The target surface covered by this binder was a largely hydrophobic stretch of beta strands, bordered by helices and by loops carrying charged side chains. The target was a putative restriction endonuclease domain-containing protein from Gammaproteobacteria, possibly a single domain of it, and the binder was a 93-residue minibinder.

Target sequence: MIALLLIEVADSSYRYDQKTKIPLYARHSIAEVWLFDLTHQSVEVYNAPQPSGYSQRQIARAGQQLSPRLLPKVVVNLTELFEP

Starting binder sequence: ETQTLETDNLKVTVTREPKDEDGNPVVTVKITEKNKNGKTRTLEFPVYADKGNDLKALLAPSPDGDPEASLKPEKYESEDYKSIIIKFLLPKN

Folding the sequences together gives this model.
């Protein structure tokens, strides 16, 4: 079994815990991570895991669409959850 | 077929659906932000896998644990951080 996608939905946005968790996900070779931050109304997307961490990171907000790299048929429209 | 977890302001539901018209397994994710400014907002999207693959959606184990150690839903909580984690797995090859 290989983890393709991990989605984490944060009720709060304390970035210290994010700093410890994201490197852990990369070390376990989780291919893609979506971190929903409801407080800041954004999704951080991490890709290309390496032992030292993810080498790719992007932020998406209302008005944008996201698709997992390994599941391209999945399309998520962030406007349904986030206020513009 | 349905698993649900909640925090104070967040509800996440994961549902294993019947296969679609092409025979692909479907897992529906529903994320609800509860009672923000008198509103409840919901994002719902299906996750598909290719035919012949078993897609599993797990409300996954603790992020500092073995990714394969638990299939049970889990909230992550510390003194000032709460989250709900969903992990999608495919069989190798």
């Amino acid at each position: 079994m290989i983890a393709l996608l991990l989605i984490e939905v944060a009720d709060s946005s304390y970035r210290y815990d994010q700093k410890t968790k994201i490197p852990l996900y990369a070390r376990h070779s989780i291919a893609e991570v979506w971190l929903f931050d409801l407080t800041h109304q954004s999704v951080e997307v991490y890709n290309a895991p390496q032992p030292s961490g993810y080498s790719q990171r992007q932020i998406a907000r209302a008005g944008q669409q996201l698709s997992p790299r390994l599941l391209p048929k999945v399309v998520v429209n962030l406007t349904e959850l986030f206020e513009p | 077929e349905t698993q649900t977890l909640e925090t104070d302001n967040l509800k996440v539901t994961v549902t294993r659906e019947p296969k679609d018209e092409d025979g692909n397994p479907v897992v529906t994710v529903k994320i609800t932000e509860k009672n923000k400014n008198g509103k409840t907002r919901t994002l719902e999207f299906p996750v598909y896998a290719d035919k012949g693959n078993d897609l599993k959606a797990l409300l996954a184990p603790s992020p500092d644990g073995d990714p394969e150690a638990s299939l049970k839903p889990e909230k992550y909580e510390s003194e000032d951080y709460k989250s709900i984690i969903i992990k999608f797995l495919l069989p190798k090859n």

Every structure and binding outcome here came from computation, not experiment. At the start, the binder's last strand paired backbone to backbone with the target segment from Ile2 to Asp11, while neighbouring strands laid side chains on target Val9, Phe36, Val76 and Leu81. Each design was built on, and compared with, the best one so far, called the parent. Changed residues are always the binder's.

The first design changed isoleucine 84 and leucine 90 to lysine. Ile84 had made backbone hydrogen bonds with target Val9, while Leu90 had paired with target Ile2 and rested on Leu4. Here the changes lowered predicted binding sharply, and no reliable pose emerged. Added charge may have disturbed the pairing strand, though neither lysine was tested alone.

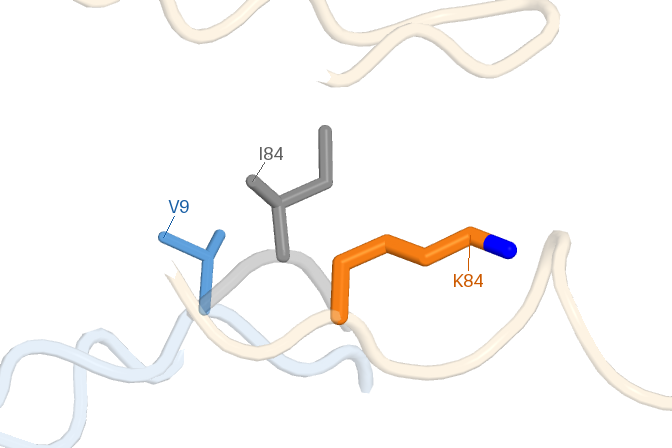
Isoleucine 84 to lysine beside target Val9, with the old side chain gray, the new one orange and target residues blue. Throughout, dashed lines are the polar contacts of just the one model drawn; the text goes by what most predictions agree on, which may be fewer bonds.

The next design changed arginine 41 to aspartate. Arg41 had lain against target Leu81 and formed a salt bridge with Glu83. The computed effect was strongly unfavorable for binding. The complex could not be placed with confidence, plausibly because a short acid could not cover the leucine and would repel the glutamate.

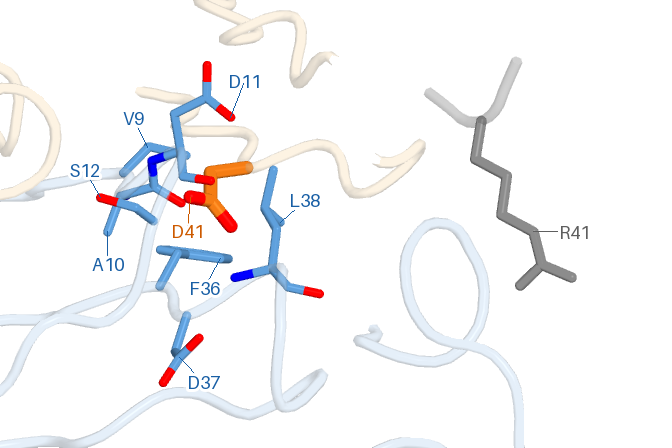
Arginine 41 to aspartate, laid onto the parent's pose, with target Val9, Asp11, Phe36 and Leu38.

Tyrosine 76 to tryptophan came with phenylalanine 88 to tyrosine. Tyr76 had touched target Lys21, and Phe88, on the pairing strand, had sat against target Leu5 and Ile7. Per the model, the pair probably impaired recognition severely, leaving no dependable pose. A hydroxyl among hydrophobic side chains could be costly, but so could the bulkier tryptophan.

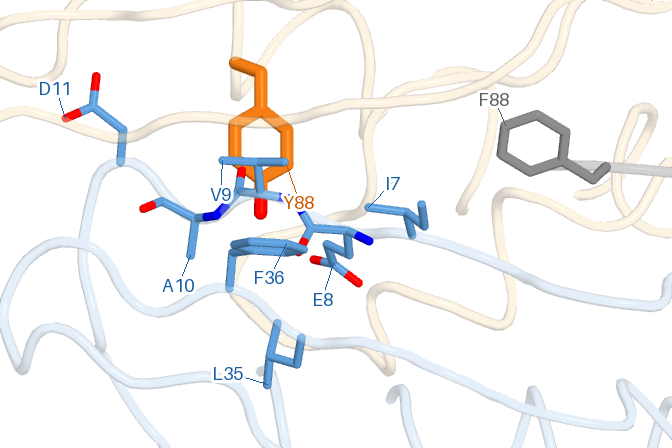
Phenylalanine 88 to tyrosine, laid onto the parent's pose, with target Ile7, Val9 and Phe36.

Asparagine 9 to glycine was paired with leucine 43 to alanine. Asn9 had hydrogen-bonded to target Asp11, and Leu43 had touched target Phe36, Val76, Glu80 and Leu81. Predicted binding by this variant resembled that of the parent, which was retained. Gly9 made no lasting contact and Ala43 kept only Leu81. The pose shifted, however, and new hydrogen bonds from binder Ser62 to target Glu8 and Lys21 may have compensated.

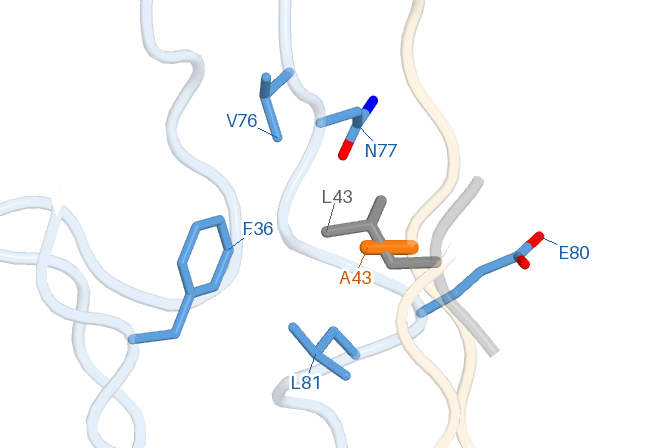
Leucine 43 to alanine, with target Phe36, Val76, Glu80 and Leu81.

Another design changed aspartate 8 to lysine, in a loop where the backbone had hydrogen-bonded to target Asp11. Once this change was made, the binder was expected to grip the target more tightly, and it became the parent. The backbone bond remained, and binder Ser62 bonded to target Glu8 and Lys21 while binder Tyr81 lost its bond to Glu8. Removing a negative charge near Asp11 probably helped, although no salt bridge appeared.

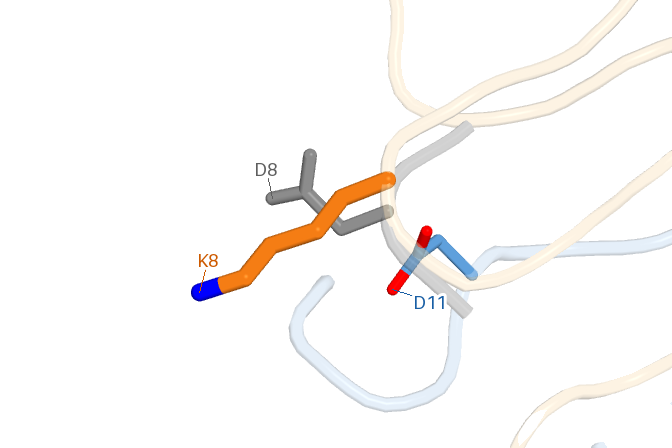
Aspartate 8 to lysine beside target Asp11.

Glutamate 44 to lysine accompanied leucine 90 to arginine. Glu44 had only grazed target Glu80, and Leu90 had contacted target Ile2 and Leu4. Here the changes kept predicted binding steady and were not adopted. Lys44 stayed peripheral, and Arg90 preserved the leucine's contacts, suggesting that this position tolerated charge. Binder Arg41 lost its salt bridge to target Glu83, so that bridge alone seemed dispensable.

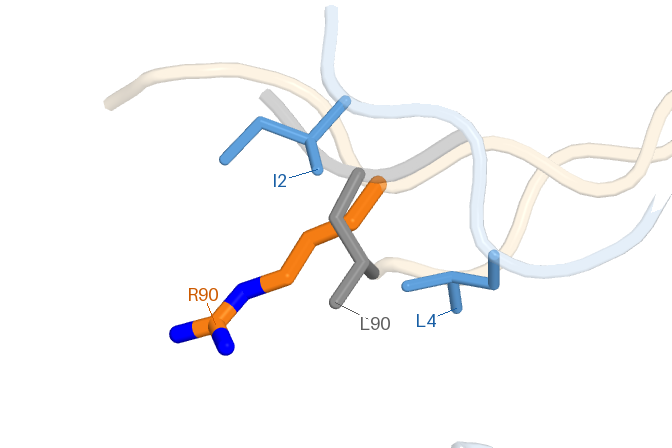
Leucine 90 to arginine, with target Ile2 and Leu4.

Leucine 71 to tryptophan was combined with lysine 92 to glutamate. Leu71, on the binder's helix, had nestled against target Leu24, Tyr25 and His28, while Lys92 had touched target Met1 and Ile2. The modelled effect was neutral for binding, and the parent stood. Trp71 reached target Ile30 instead, perhaps trading one hydrophobic contact for another, and Glu92 kept the same neighbours despite its reversed charge.

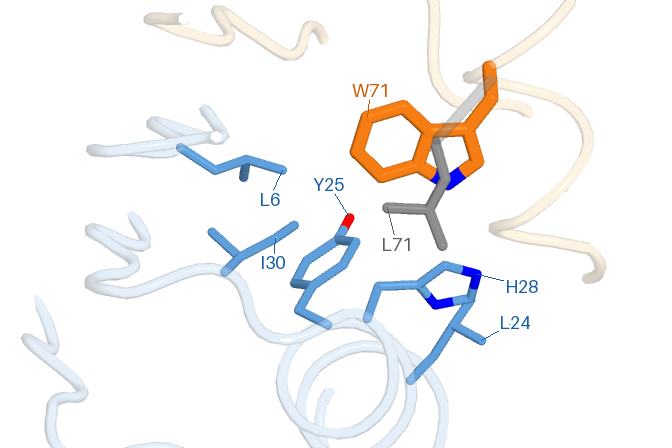
Leucine 71 to tryptophan, with target Leu24, Tyr25, His28 and Ile30.

Lysine 82 to glutamine came with isoleucine 85 to asparagine. Lys82 had paired its backbone with target Asp11 and leaned on Tyr14, while Ile85 had touched target Leu6 and Glu8. Per the model, these changes probably left recognition intact, and neither was kept. Both new residues preserved those contacts, suggesting that neither the charge at 82 nor a hydrophobic side chain at 85 was essential.

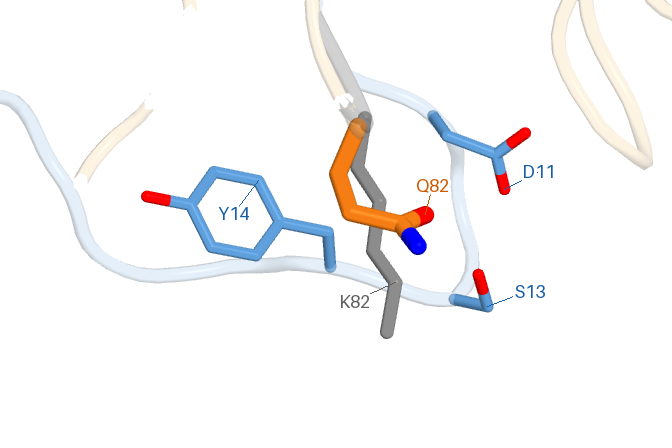
Lysine 82 to glutamine, with target Asp11, Ser13 and Tyr14.

The following design changed tyrosine 48 to glutamate and serine 70 to valine. Tyr48 had brushed target Leu71, Lys73 and Val74, and Ser70 had skimmed target Tyr25. Computed binding was much like the parent's, so the parent remained. Glu48 formed no salt bridge with Lys73. Val70 settled against target Lys21 and Tyr25, but binder Leu71 lost Tyr25, possibly cancelling the gain.

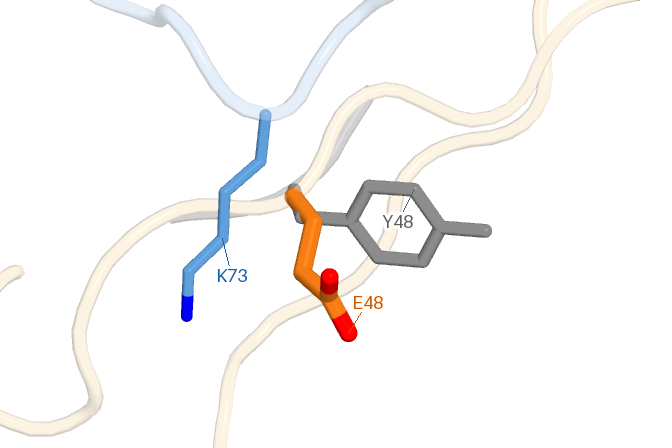
Tyrosine 48 to glutamate beside target Lys73.

Isoleucine 85 to tyrosine was tried with isoleucine 86 to glutamine. Ile85 had touched target Leu6 and Glu8, and Ile86 had met target Ile7 through both backbone bonds and packing. With these changes made, the binder was predicted to grip far more loosely, with no credible pose. Position 85 had accepted asparagine, so the polar glutamine against Ile7 was a reasonable suspect, though crowding by tyrosine could not be excluded.

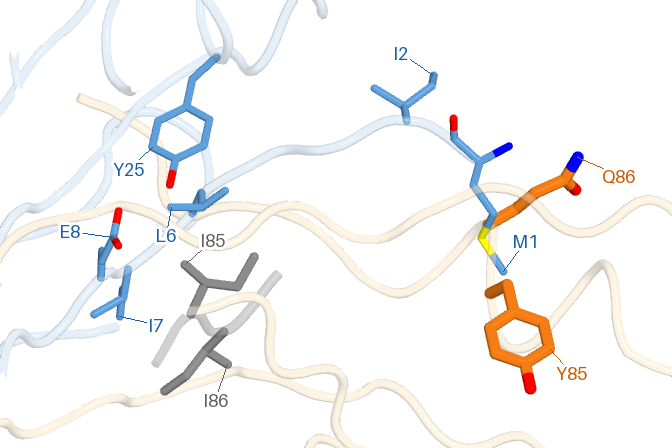
Isoleucine 85 to tyrosine and isoleucine 86 to glutamine, laid onto the parent's pose, with target Leu6, Ile7 and Glu8.

Glutamate 33 to arginine was joined by leucine 90 to aspartate. Glu33 had rested on target Leu38, and Leu90 on target Leu4 while pairing with Ile2. Here the changes raised predicted binding, and both passed into a new parent. Arg33 hydrogen-bonded to the Leu38 backbone and also reached target Leu81. Asp90 kept the old contacts, and binder Asn93 began pairing with target Met1. Arginine's reach and positive charge may have suited a region flanked by target acids, but its share of the gain was not isolated.

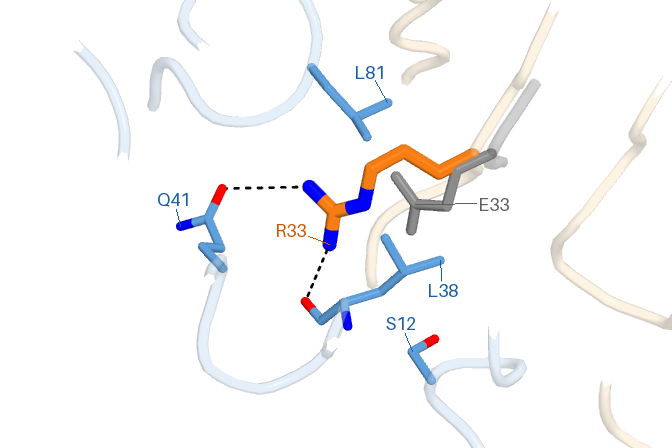
Glutamate 33 to arginine, with target Leu38, Gln41 and Leu81.

Asparagine 9 to glutamine came with isoleucine 31 to alanine. Asn9 had hydrogen-bonded to target Asp11, and Ile31 had covered target Val9, Phe36 and Leu81. The predicted effect on binding was heavily unfavorable. Gln9 touched Asp11 and Leu38 without hydrogen bonds, Ala31 scarcely reached Leu81, and binder Arg33 lost target Leu38. Since glycine had been tolerated at 9, uncovering the hydrophobic patch seemed the likelier cause.

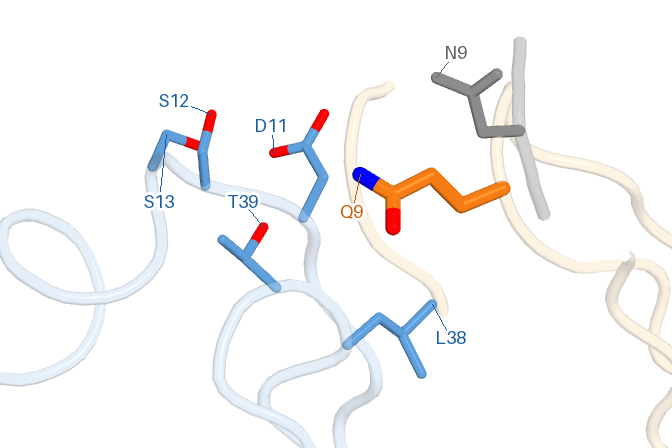
Asparagine 9 to glutamine, with target Asp11, Ser12 and Leu38.

Isoleucine 31 to serine was then paired with phenylalanine 88 to methionine. Ile31 had covered that same patch, and Phe88 had lain on target Leu5 and Ile7. Per the model, the pair probably impaired recognition, and it was dropped. Ser31 merely grazed target Leu38. Met88 kept its backbone bonds and Leu5 but exchanged Ile7 for target Leu71 and Val74. The result again fitted a need for bulk at 31, though methionine may have contributed.

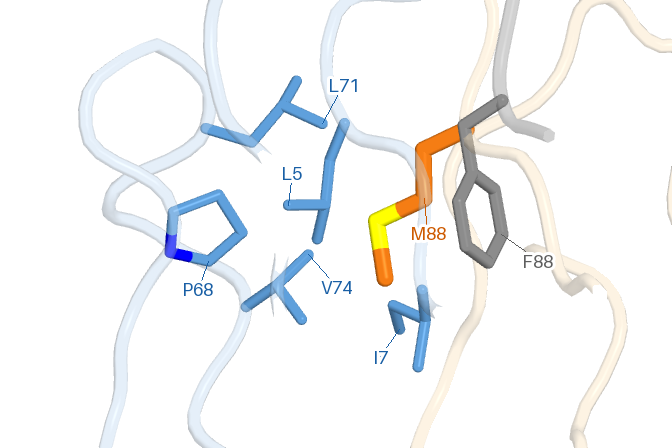
Phenylalanine 88 to methionine, with target Leu5, Ile7, Leu71 and Val74.

Threonine 42 to serine accompanied alanine 60 to glycine. Thr42 had lightly touched target Glu80 and Leu81, and Ala60 had no consistent target contact. Predicted binding by this variant surpassed that of the parent, and it became the new parent. Neither position gained contacts, so local chemistry did not explain the result. Elsewhere, binder Arg33 gave up its bond to target Leu38 and gained one to the Glu83 backbone, and binder Asn35 bonded to the backbone of target Pro84.

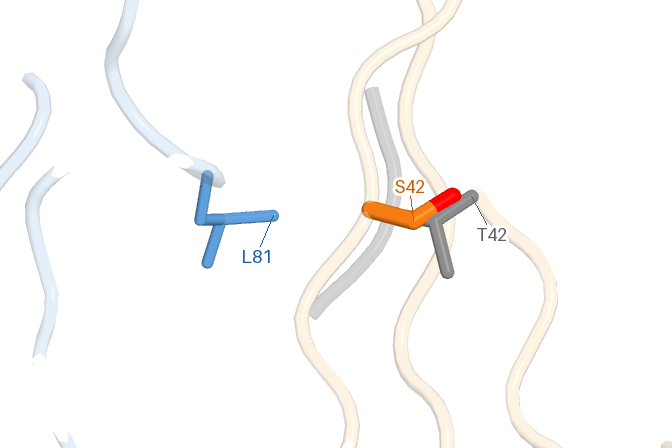
Threonine 42 to serine beside target Leu81.

Lysine 82 to glycine came with proline 91 to lysine. Lys82 had paired with the backbone of target Asp11, and Pro91 had rested on target Met1. Once these changes were made, the binder was expected to hold more loosely, so they were discarded. Lys91 still touched Met1, but Gly82 lost the pairing, and binder Thr7 and Asn9 lost contacts with Asp11. Glutamine had preserved that pairing, so glycine's flexibility may have been responsible, although losing the proline could also have mattered.

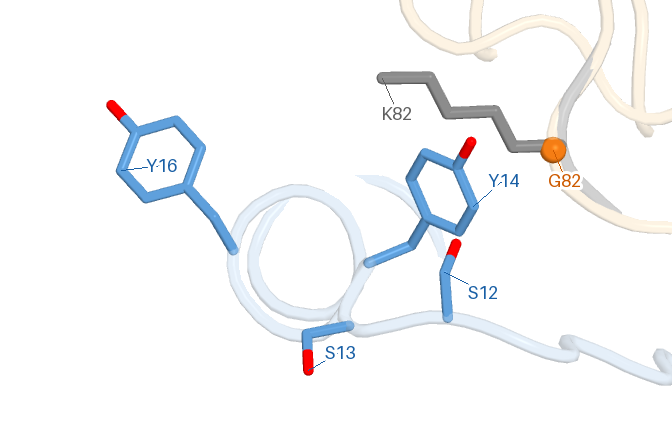
Lysine 82 to glycine, with target Ser12, Ser13, Tyr14 and Tyr16.

Asparagine 9 to lysine was combined with tyrosine 48 to alanine. Asn9 had made a backbone hydrogen bond to target Asp11, while Tyr48 now lay on target Lys73 and bonded to its backbone. Here the changes left computed binding about level and were not kept. Both bonds vanished and only glancing contacts remained, suggesting that these edge interactions contributed little.

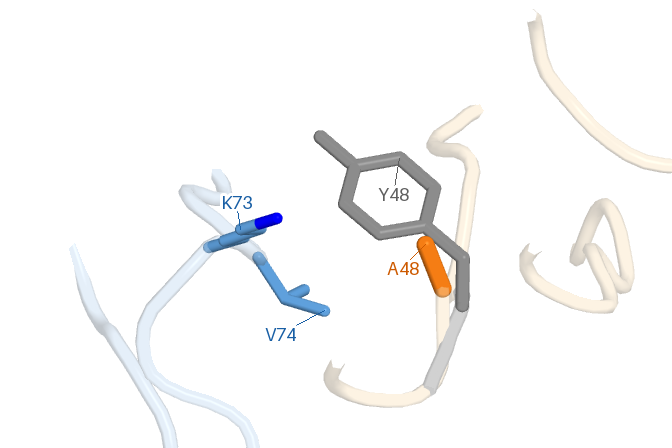
Tyrosine 48 to alanine, with target Lys73 and Val74.

Aspartate 64 to proline altered a loop residue that had no stable contact with the target. The predicted effect was neutral for binding, and the parent stayed. Pro64 just brushed target Asp17. Binder Thr7 and Asn9 lost their bonds to target Asp11, perhaps offset by new packing of binder Leu43 on target Glu80 and binder Ser70 on target Lys21.

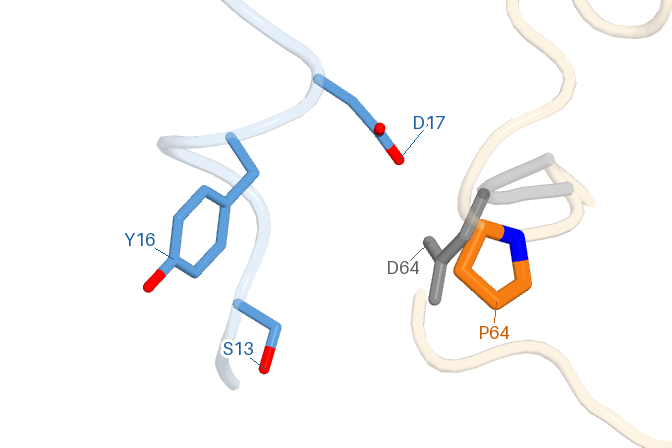
Aspartate 64 to proline, with target Ser13, Tyr16 and Asp17.

The best design overall carried aspartate 8 to lysine, glutamate 33 to arginine, threonine 42 to serine, alanine 60 to glycine and leucine 90 to aspartate. It had a confidently modelled interface and was predicted to bind far better than the starting design.

Final binder sequence: ETQTLETKNLKVTVTREPKDEDGNPVVTVKITRKNKNGKTRSLEFPVYADKGNDLKALLGPSPDGDPEASLKPEKYESEDYKSIIIKFLDPKN

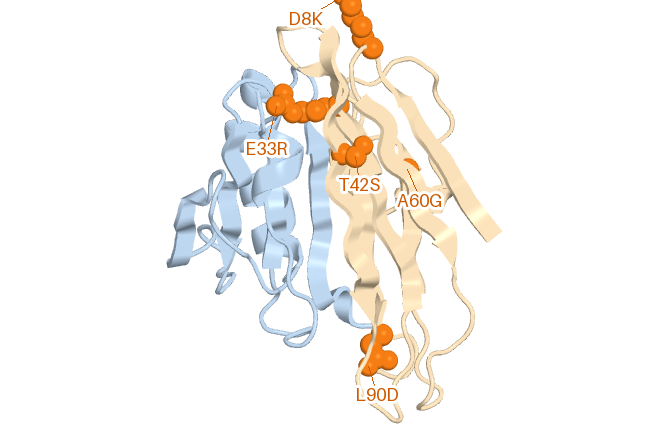
The whole final complex, with the target pale blue, the binder pale orange and side chains that differ from the start as orange spheres.

Overall, the predictions favored a binder that paired its backbone along the target from Met1 to Asp11 and kept hydrophobic side chains at Ile84, Ile86 and Phe88. They also favored binder Ile31 over target Val9, Phe36 and Leu81, with Leu43 and Phe45 covering the adjoining surface, although alanine at 43 was tolerated in a shifted pose. Near the target's acids, they preferred lysine to aspartate at binder position 8 and arginine to aspartate at 41, and arginine at 33 was part of an improved pair. Binder positions 48, 64, 90 and 92 appeared permissive.

The clearest thing to avoid was an acid at binder position 41. The other warnings came from paired changes and were less certain: small residues at 31, glycine at 82, and polar or charged groups at 84, 86 and 88.